Researcher: The target is a DUF4254 domain-containing protein from Nocardia, with the sequence MLRSARALAELHTRRAQVADPILIAEIDCRRGELIDDINEWVERELPGYRTGVALRTDVLGPMVDRMAGSWVAANRAIDRDGARSDTTHKHWYHLAELVDGYTDLVSGVATPPAR

The starting minibinder is QSMSFSEFKKILKKEAKKEFPDVSVKDVLKKKYKIVKDYLKDSDDLSDDEKEKILKAVKNDDDSIDKFIKSSKVSPFLKAMLKTLALYLLFNPP

A model of the two together, with the target as the first chain:
């Protein structure tokens, strides 16, 4: 899981640097493969998540991808604009919101839902 | 139904040991400490004692971080930084 999550962060960094639509499509294809790898890990390693269609293995990978993109943006903003910039704060607030959502998804996947 | 912040960190630490056995979790967490320390250096909303308690909790990866995330005395930006510290394990293991 962590190798795929790190690779997603690296792809988001690279995606921000390219303009060629062919290269962007190749990056997005590779992101899709890594998203699938994360979803497969959830299915294998978090057996308490196998309740109902709504808690499927296909939701955590896309959330990790969103956090990777937001992580890259937030860290670039703090490096460029410093910790006191309004732009930096907005990126870090968005990242924190995604962490709250990821924590809720993992809780629902890792722990069986209430009856 | 939400997982606590500390449960999220435990999952990530376990995965970091499994997937990156040669990488020190301690070294990954040092980077988060430096970022928080640099932010607190210029903070005017907290006493030196309060800053020291937050930095100690971050350094030791202490469950008391959850207390600071919920505190009305901690700025929204500092709360966001504390909530996202575990992402250093997820996206930047070395």
């Amino acid at each position: 899981m962590l190798r795929s999550a790190r690779a997603l962060a690296e792809l988001h960094t690279r995606r921000a640097q390219v303009a060629d639509p062919i290269l962007i499509a190749e990056i997005d294809c590779r992101r899709g493969e890594l998203i699938d790898d994360i979803n497969e890990w959830v299915e294998r390693e978090l057996p308490g998540y196998r309740t109902g269609v709504a808690l499927r293995t296909d939701v955590l990978g896309p959330m990790v991808d969103r956090m990777a993109g937001s992580w890259v943006a937030a860290n670039r903003a703090i490096d460029r604009d410093g910790a006191r910039s309004d732009t930096t704060h907005k990126h870090w607030y968005h990242l924190a919101e995604l962490v709250d959502g990821y924590t809720d998804l993992v809780s629902g996947v890792a722990t069986p839902p209430a009856r | 139904q939400s997982m606590s912040f500390s449960e999220f960190k435990k999952i990530l630490k376990k995965e970091a040991k499994k997937e990156f056995p040669d990488v020190s979790v301690k070294d990954v967490l040092k980077k988060k400490y430096k970022i928080v320390k640099d932010y607190l250096k210029d903070s005017d909303d907290l006493s030196d004692d309060e800053k020291e308690k937050i930095l100690k909790a971050v350094k030791n990866d202490d469950d008391s971080i959850d207390k600071f995330i919920k505190s009305s005395k901690v700025s929204p930006f500092l709360k966001a930084m504390l909530k996202t510290l575990a992402l250093y394990l997820l996206f930047n293991p070395p």

Modeller: All structures and binding effects here are computed, not measured.

Researcher: Briefly, what does I35F+F77Y+A80L+F91I do to binding?

Modeller: It is predicted to impair it severely, leaving no reliable pose. Binder I35, in helix 2, only grazes the target, but in helix 5, F77 and A80 rest on target W92, and F91 sits among target A5, A9, V64, M67, A68 and W71. Crowding W92 or underfilling that pocket could each be responsible.

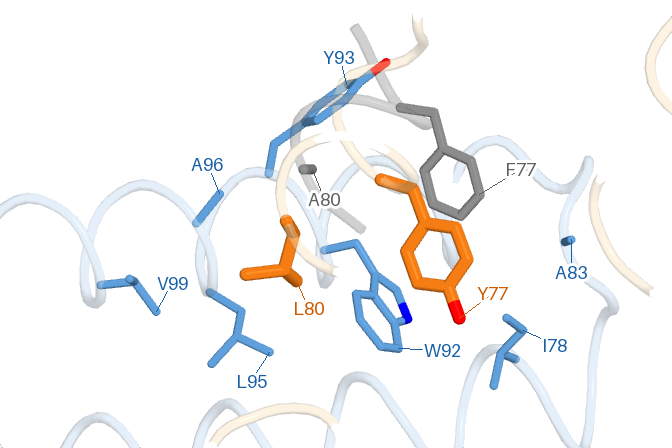
F77Y and A80L near target W92 and Y93, overlaid on the earlier pose, with old side chains gray, new ones orange and target residues blue. Throughout, dashed lines are the polar contacts of just the one model drawn; a bond that most other predictions lack is treated as absent in the text.

Researcher: What is the expected outcome of Y88F?

Modeller: Probably unchanged binding, so the starting design stays. In helix 5, the tyrosine leans on target W71, while phenylalanine only brushes W71 and N75. The hydroxyl seems dispensable.

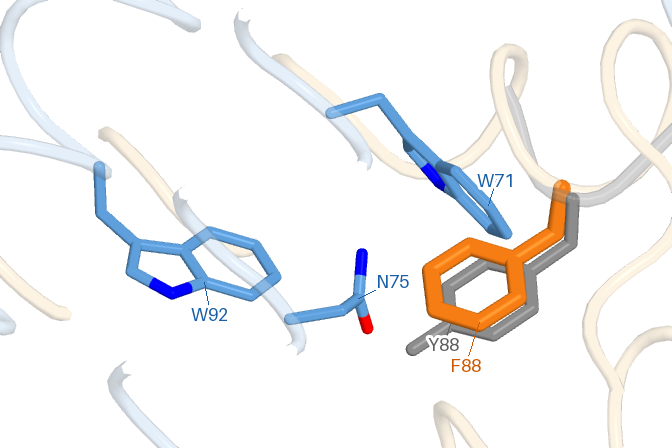
Y88F beside target W71, N75 and W92.

Researcher: Is M3F+T84L a favourable change?

Modeller: No, the prediction is strongly unfavourable, with no dependable pose. Binder M3, near the chain's start, skims target V106, and T84 in helix 5 lies against target L95 and A96. Leucine may be too bulky there, but either substitution could be at fault.

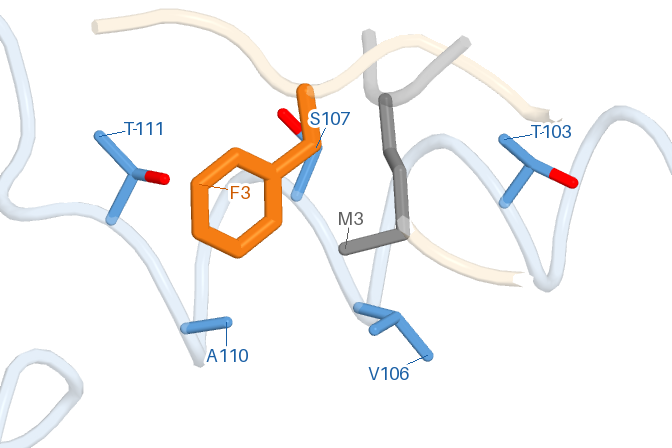
M3F overlaid on the earlier pose, near target T103, V106 and S107.

Researcher: Does Q1N+F8L+A16F+P94V favour binding or disfavour it?

Modeller: Neither, the prediction suggests, and it isn't kept. In helix 1, leucine at 8 retains phenylalanine's contact with target Y102, and F16 sits closer against target L2 than alanine does. The substitutions at the chain ends only graze the target.

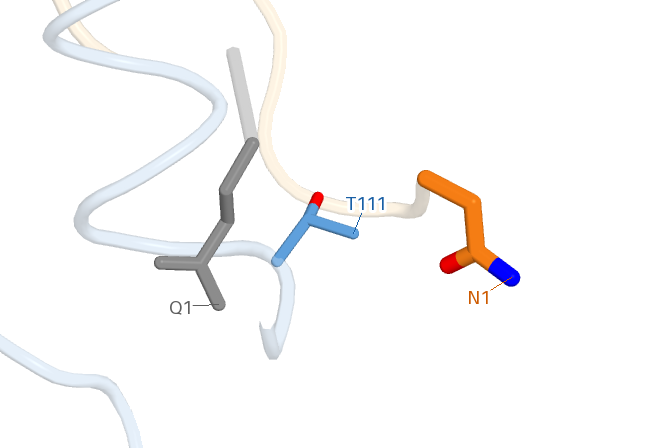
Q1N near target T111, with the old binder overlaid on the new pose.

Researcher: L12I: good idea or bad idea?

Modeller: Neither, really. Predicted binding holds steady and leucine stays. Both isomers, in helix 1, lightly touch target M1 and L2, with isoleucine also brushing Y102, so branching appears to matter little.

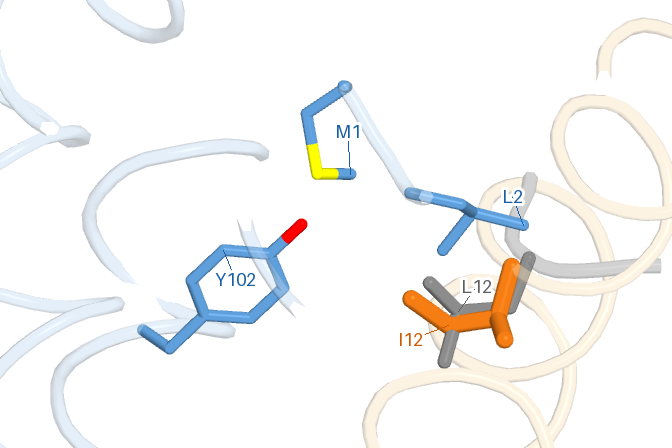
L12I beside target M1, L2 and Y102.

Researcher: Good or bad for binding: E15I+Y88L?

Modeller: Bad, as modelled. Binder position 15, in helix 1, still meets target L2 and W41, and position 88 still meets target W71. Losing a charge or an aromatic ring might matter, but the contacts don't explain the drop.

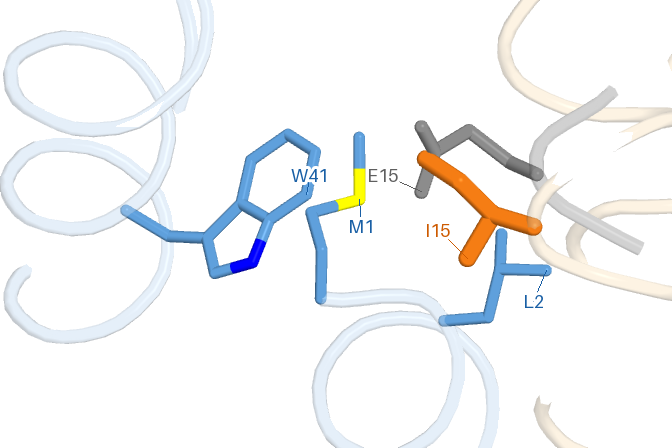
E15I with target M1, L2 and W41.

Researcher: And L87V+P93V?

Modeller: It improves predicted binding and becomes the best design so far. In helix 5, valine at 87 keeps target M67, W71 and V99 and trades L95 for Y102, while tail position 93 loosens against target R6. Binder F5 gains target V106, and F8 gains W41 and L46. The smaller valine may let the binder settle differently, though neither substitution is tested alone.

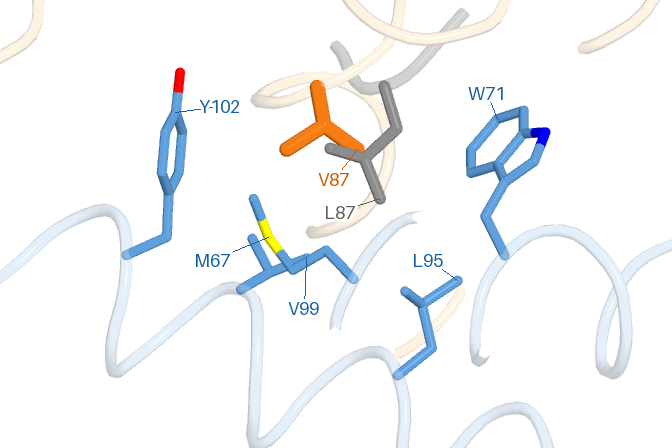
L87V among target M67, W71, L95, V99 and Y102.

Researcher: What should we expect from F20I+K83E?

Modeller: Probably much weaker binding, as no credible pose emerges. Binder F20, in the loop after helix 1, covers target L2 and R3, and K83 in helix 5 forms a salt bridge with target D100. Glutamate would likely repel D100, and the lost ring may add to the damage.

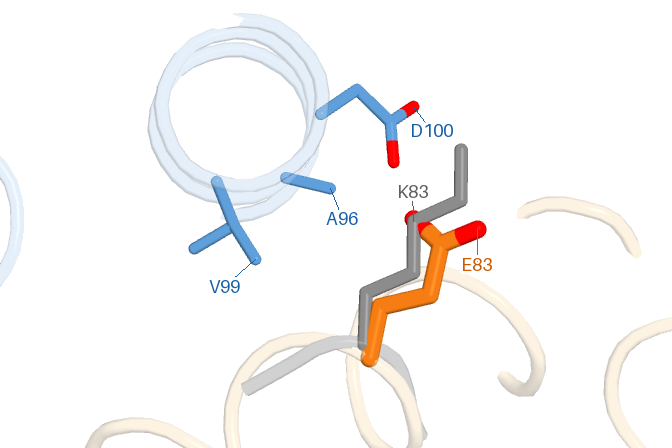
K83E near target A96, V99 and D100.

Researcher: Would F91L+P94I be favourable?

Modeller: No, it is predicted to be unfavourable. Leucine at 91 holds only target W71, losing A5, V64, M67 and A68. The terminal isoleucine settles against target A5, R6, A9 and W71, which apparently cannot make up for the vacated pocket.

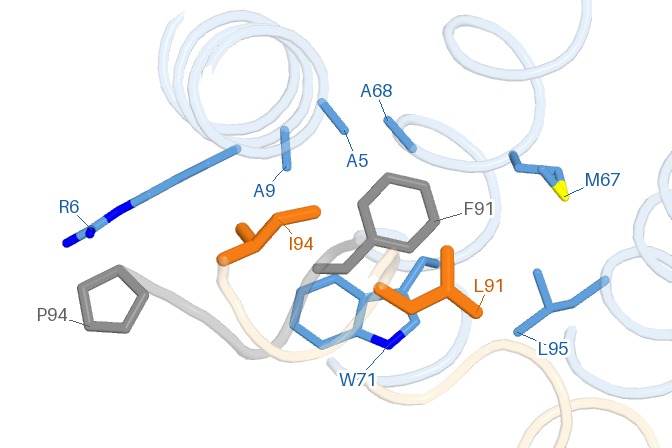
F91L and P94I near target A5, R6, M67 and W71.

Researcher: Does N92E favour binding or disfavour it?

Modeller: It favours it in the prediction, and joins L87V+P93V in the best design so far. Both side chains, just past helix 5, lie against target W71, so the contacts don't explain the gain. A negative charge may suit nearby target R6, though no salt bridge appears.

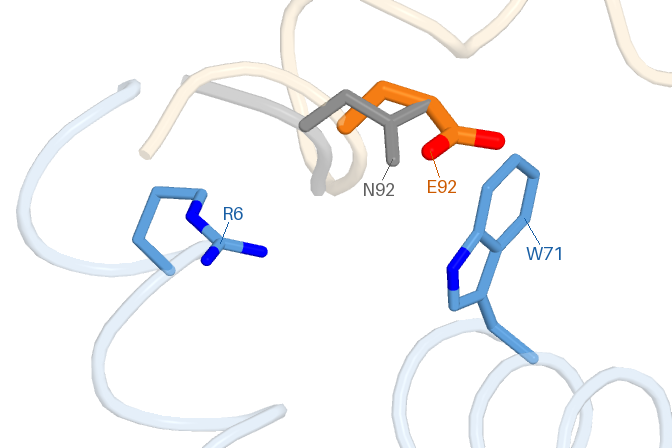
N92E beside target R6 and W71.

Researcher: Is K32R+F91A a good idea?

Modeller: A bad one: predicted binding drops sharply, with no trustworthy pose. Binder K32, in helix 2, hardly reaches target W71 and W92, so the likelier cause is alanine leaving the hydrophobic pocket of binder F91 empty.

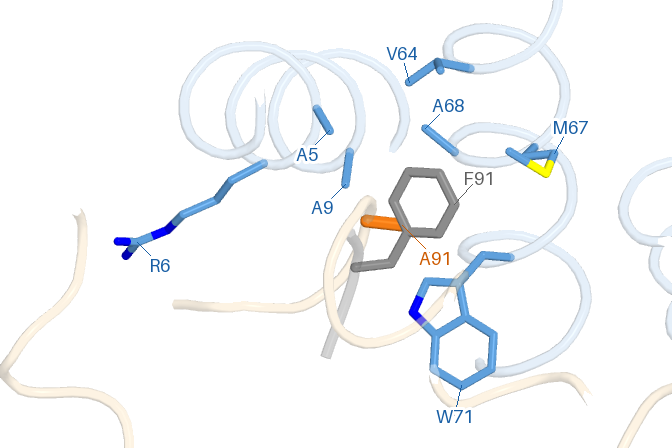
F91A with target A5, V64, M67, A68 and W71.

Researcher: Good or bad: F5L+E19F+D42E+T84M?

Modeller: Bad, by the prediction. In helix 1, leucine at 5 loses target Y102 and V106, and phenylalanine at 19 gives up a salt bridge to target R3. In helix 2, glutamate at 42 loses one to target R84. Methionine at 84 adds target W71, seemingly too little compensation.

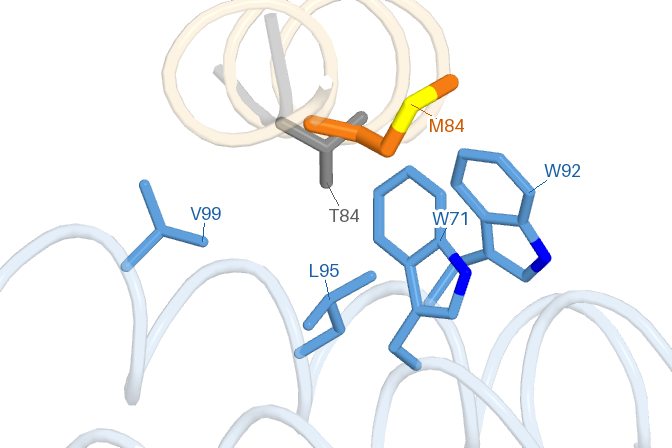
T84M near target W71, W92 and L95.

Researcher: Briefly, Y39R+F77W+L89R+E92A?

Modeller: It impairs modelled binding. Binder Y39, in helix 2, lies on target R84 and hydrogen-bonds through the backbone; arginine loses both, perhaps through charge repulsion. Tryptophan at 77 adds target I78, and arginine at 89, in helix 5, meets target L2. Alanine at 92 keeps target W71 but removes the helpful glutamate. The blame can't be apportioned.

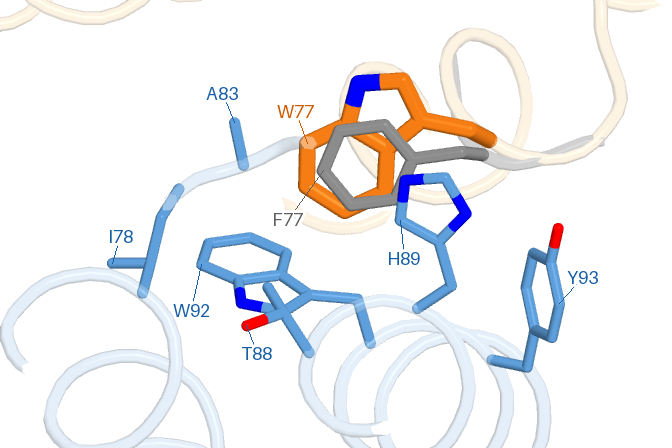
F77W among target I78, A83, T88, H89 and W92.

Researcher: What is the expected outcome of E15L+Y39L+V87A+L89E?

Modeller: Probably greatly diminished binding. Binder E15 now hydrogen-bonds to target W41 and the backbone of M1 and L2, which leucine's side chain cannot do. Leucine at 39 loses target R84, and alanine at 87 retains only target W71. These losses plausibly outweigh a backbone hydrogen bond between binder E89 and target R6.

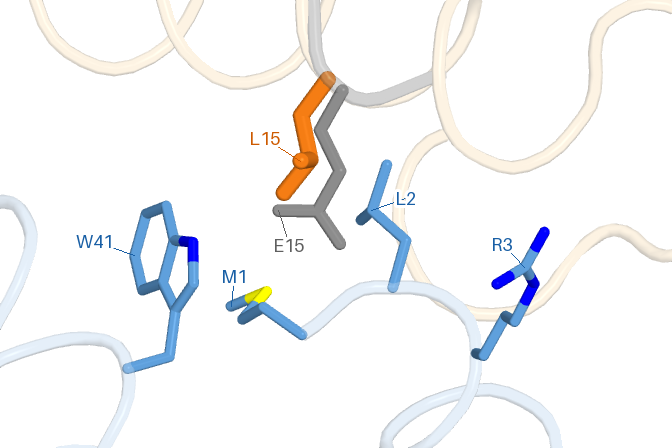
E15L beside target M1, L2 and W41.

Researcher: Could L90E+F91W be a favourable change?

Modeller: No, it is computed to be unfavourable. Binder L90, in helix 5, nestles against target M1, A5 and Y102; glutamate leaves that largely nonpolar patch for L2. Tryptophan at 91 keeps target A5, V64 and M67 but loses A68 and W71, suggesting that a larger ring fits less well.

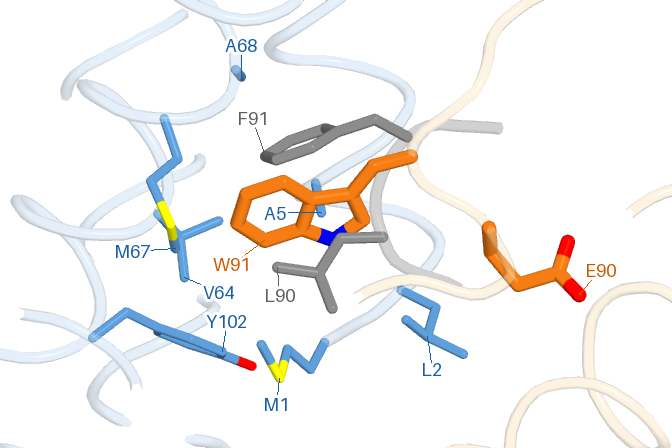
F91W and L90E near target L2, A5, V64, M67 and Y102.

Researcher: Which way does E15R+A16T+I35M+L89Y push binding?

Modeller: The prediction strongly disfavours it. Arginine at 15 loses glutamate's hydrogen bonds, and binder F8 and I11 come off target W41. Positions 16 and 89 still only skim target L2, while methionine at 35 adds target W92. The charge reversal is my main suspect, though it isn't isolated.

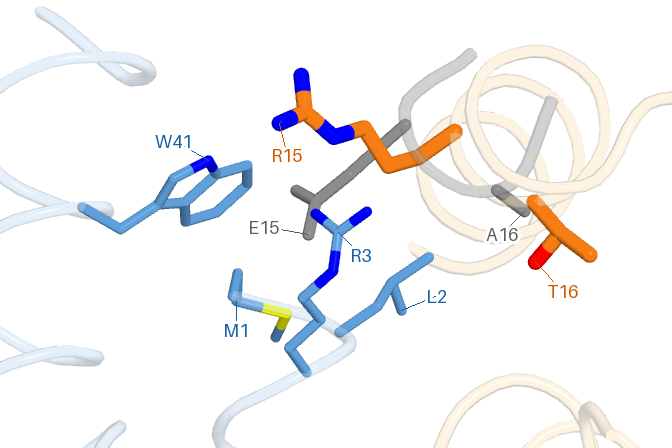
E15R and A16T near target M1, L2, R3 and W41.

Researcher: F8Y+A16L+K18S+K32I: good idea or bad idea?

Modeller: Good idea: predicted affinity rises, and it is kept. Tyrosine at 8 preserves contact with target W41, L46, Y102 and V106 and adds a hydrogen bond to Y102. Leucine at 16 and isoleucine at 32 turn glancing contacts into firmer packing on target L2 and W92, respectively. Position 18, in helix 1, has no lasting contact either way. The credit belongs to the group.

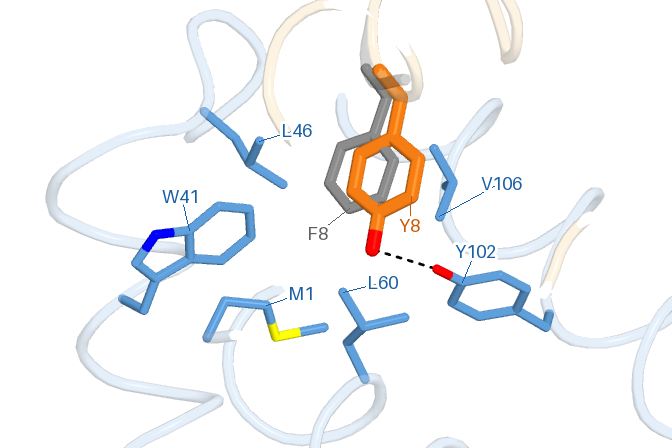
F8Y among target W41, L46, Y102 and V106.

Researcher: Which design is best overall?

Modeller: That candidate, carrying F8Y+A16L+K18S+K32I+L87V+N92E+P93V. It has a confidently modelled interface and is predicted to bind far better than the start. Its sequence is QSMSFSEYKKILKKELKSEFPDVSVKDVLKKIYKIVKDYLKDSDDLSDDEKEKILKAVKNDDDSIDKFIKSSKVSPFLKAMLKTLAVYLLFEVP

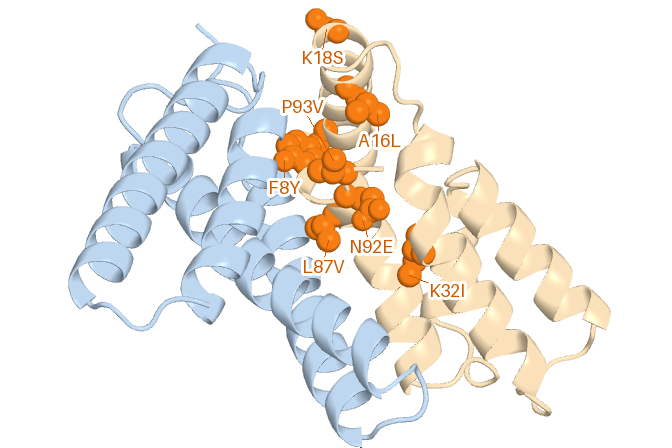
The final complex, with the target pale blue, the binder pale orange and side chains that differ from the start as orange spheres.

Researcher: What does this target want from a binder?

Modeller: The predictions favour a largely hydrophobic face on binder helix 5: phenylalanine at 91 in the pocket by target M67 and W71, phenylalanine at 77 against target W92, and compact residues at 80, 84 and 87, with leucine at 90. Helix 1 contributes aromatics at 5 and 8 around target Y102 and V106, while aliphatic residues at 16 and 32 suit target L2 and W92.

Around that core, they favour binder E15 by the target's first residues, E19 facing target R3, K83 facing target D100, Y39 on target R84, and glutamate at 92, the only gain traced to a single substitution. Most other preferences are inferred from combined changes, but they argue against resizing binder F91, shrinking 87 to alanine, putting a charge at 90, or removing or reversing the charges at 15, 19 and 83.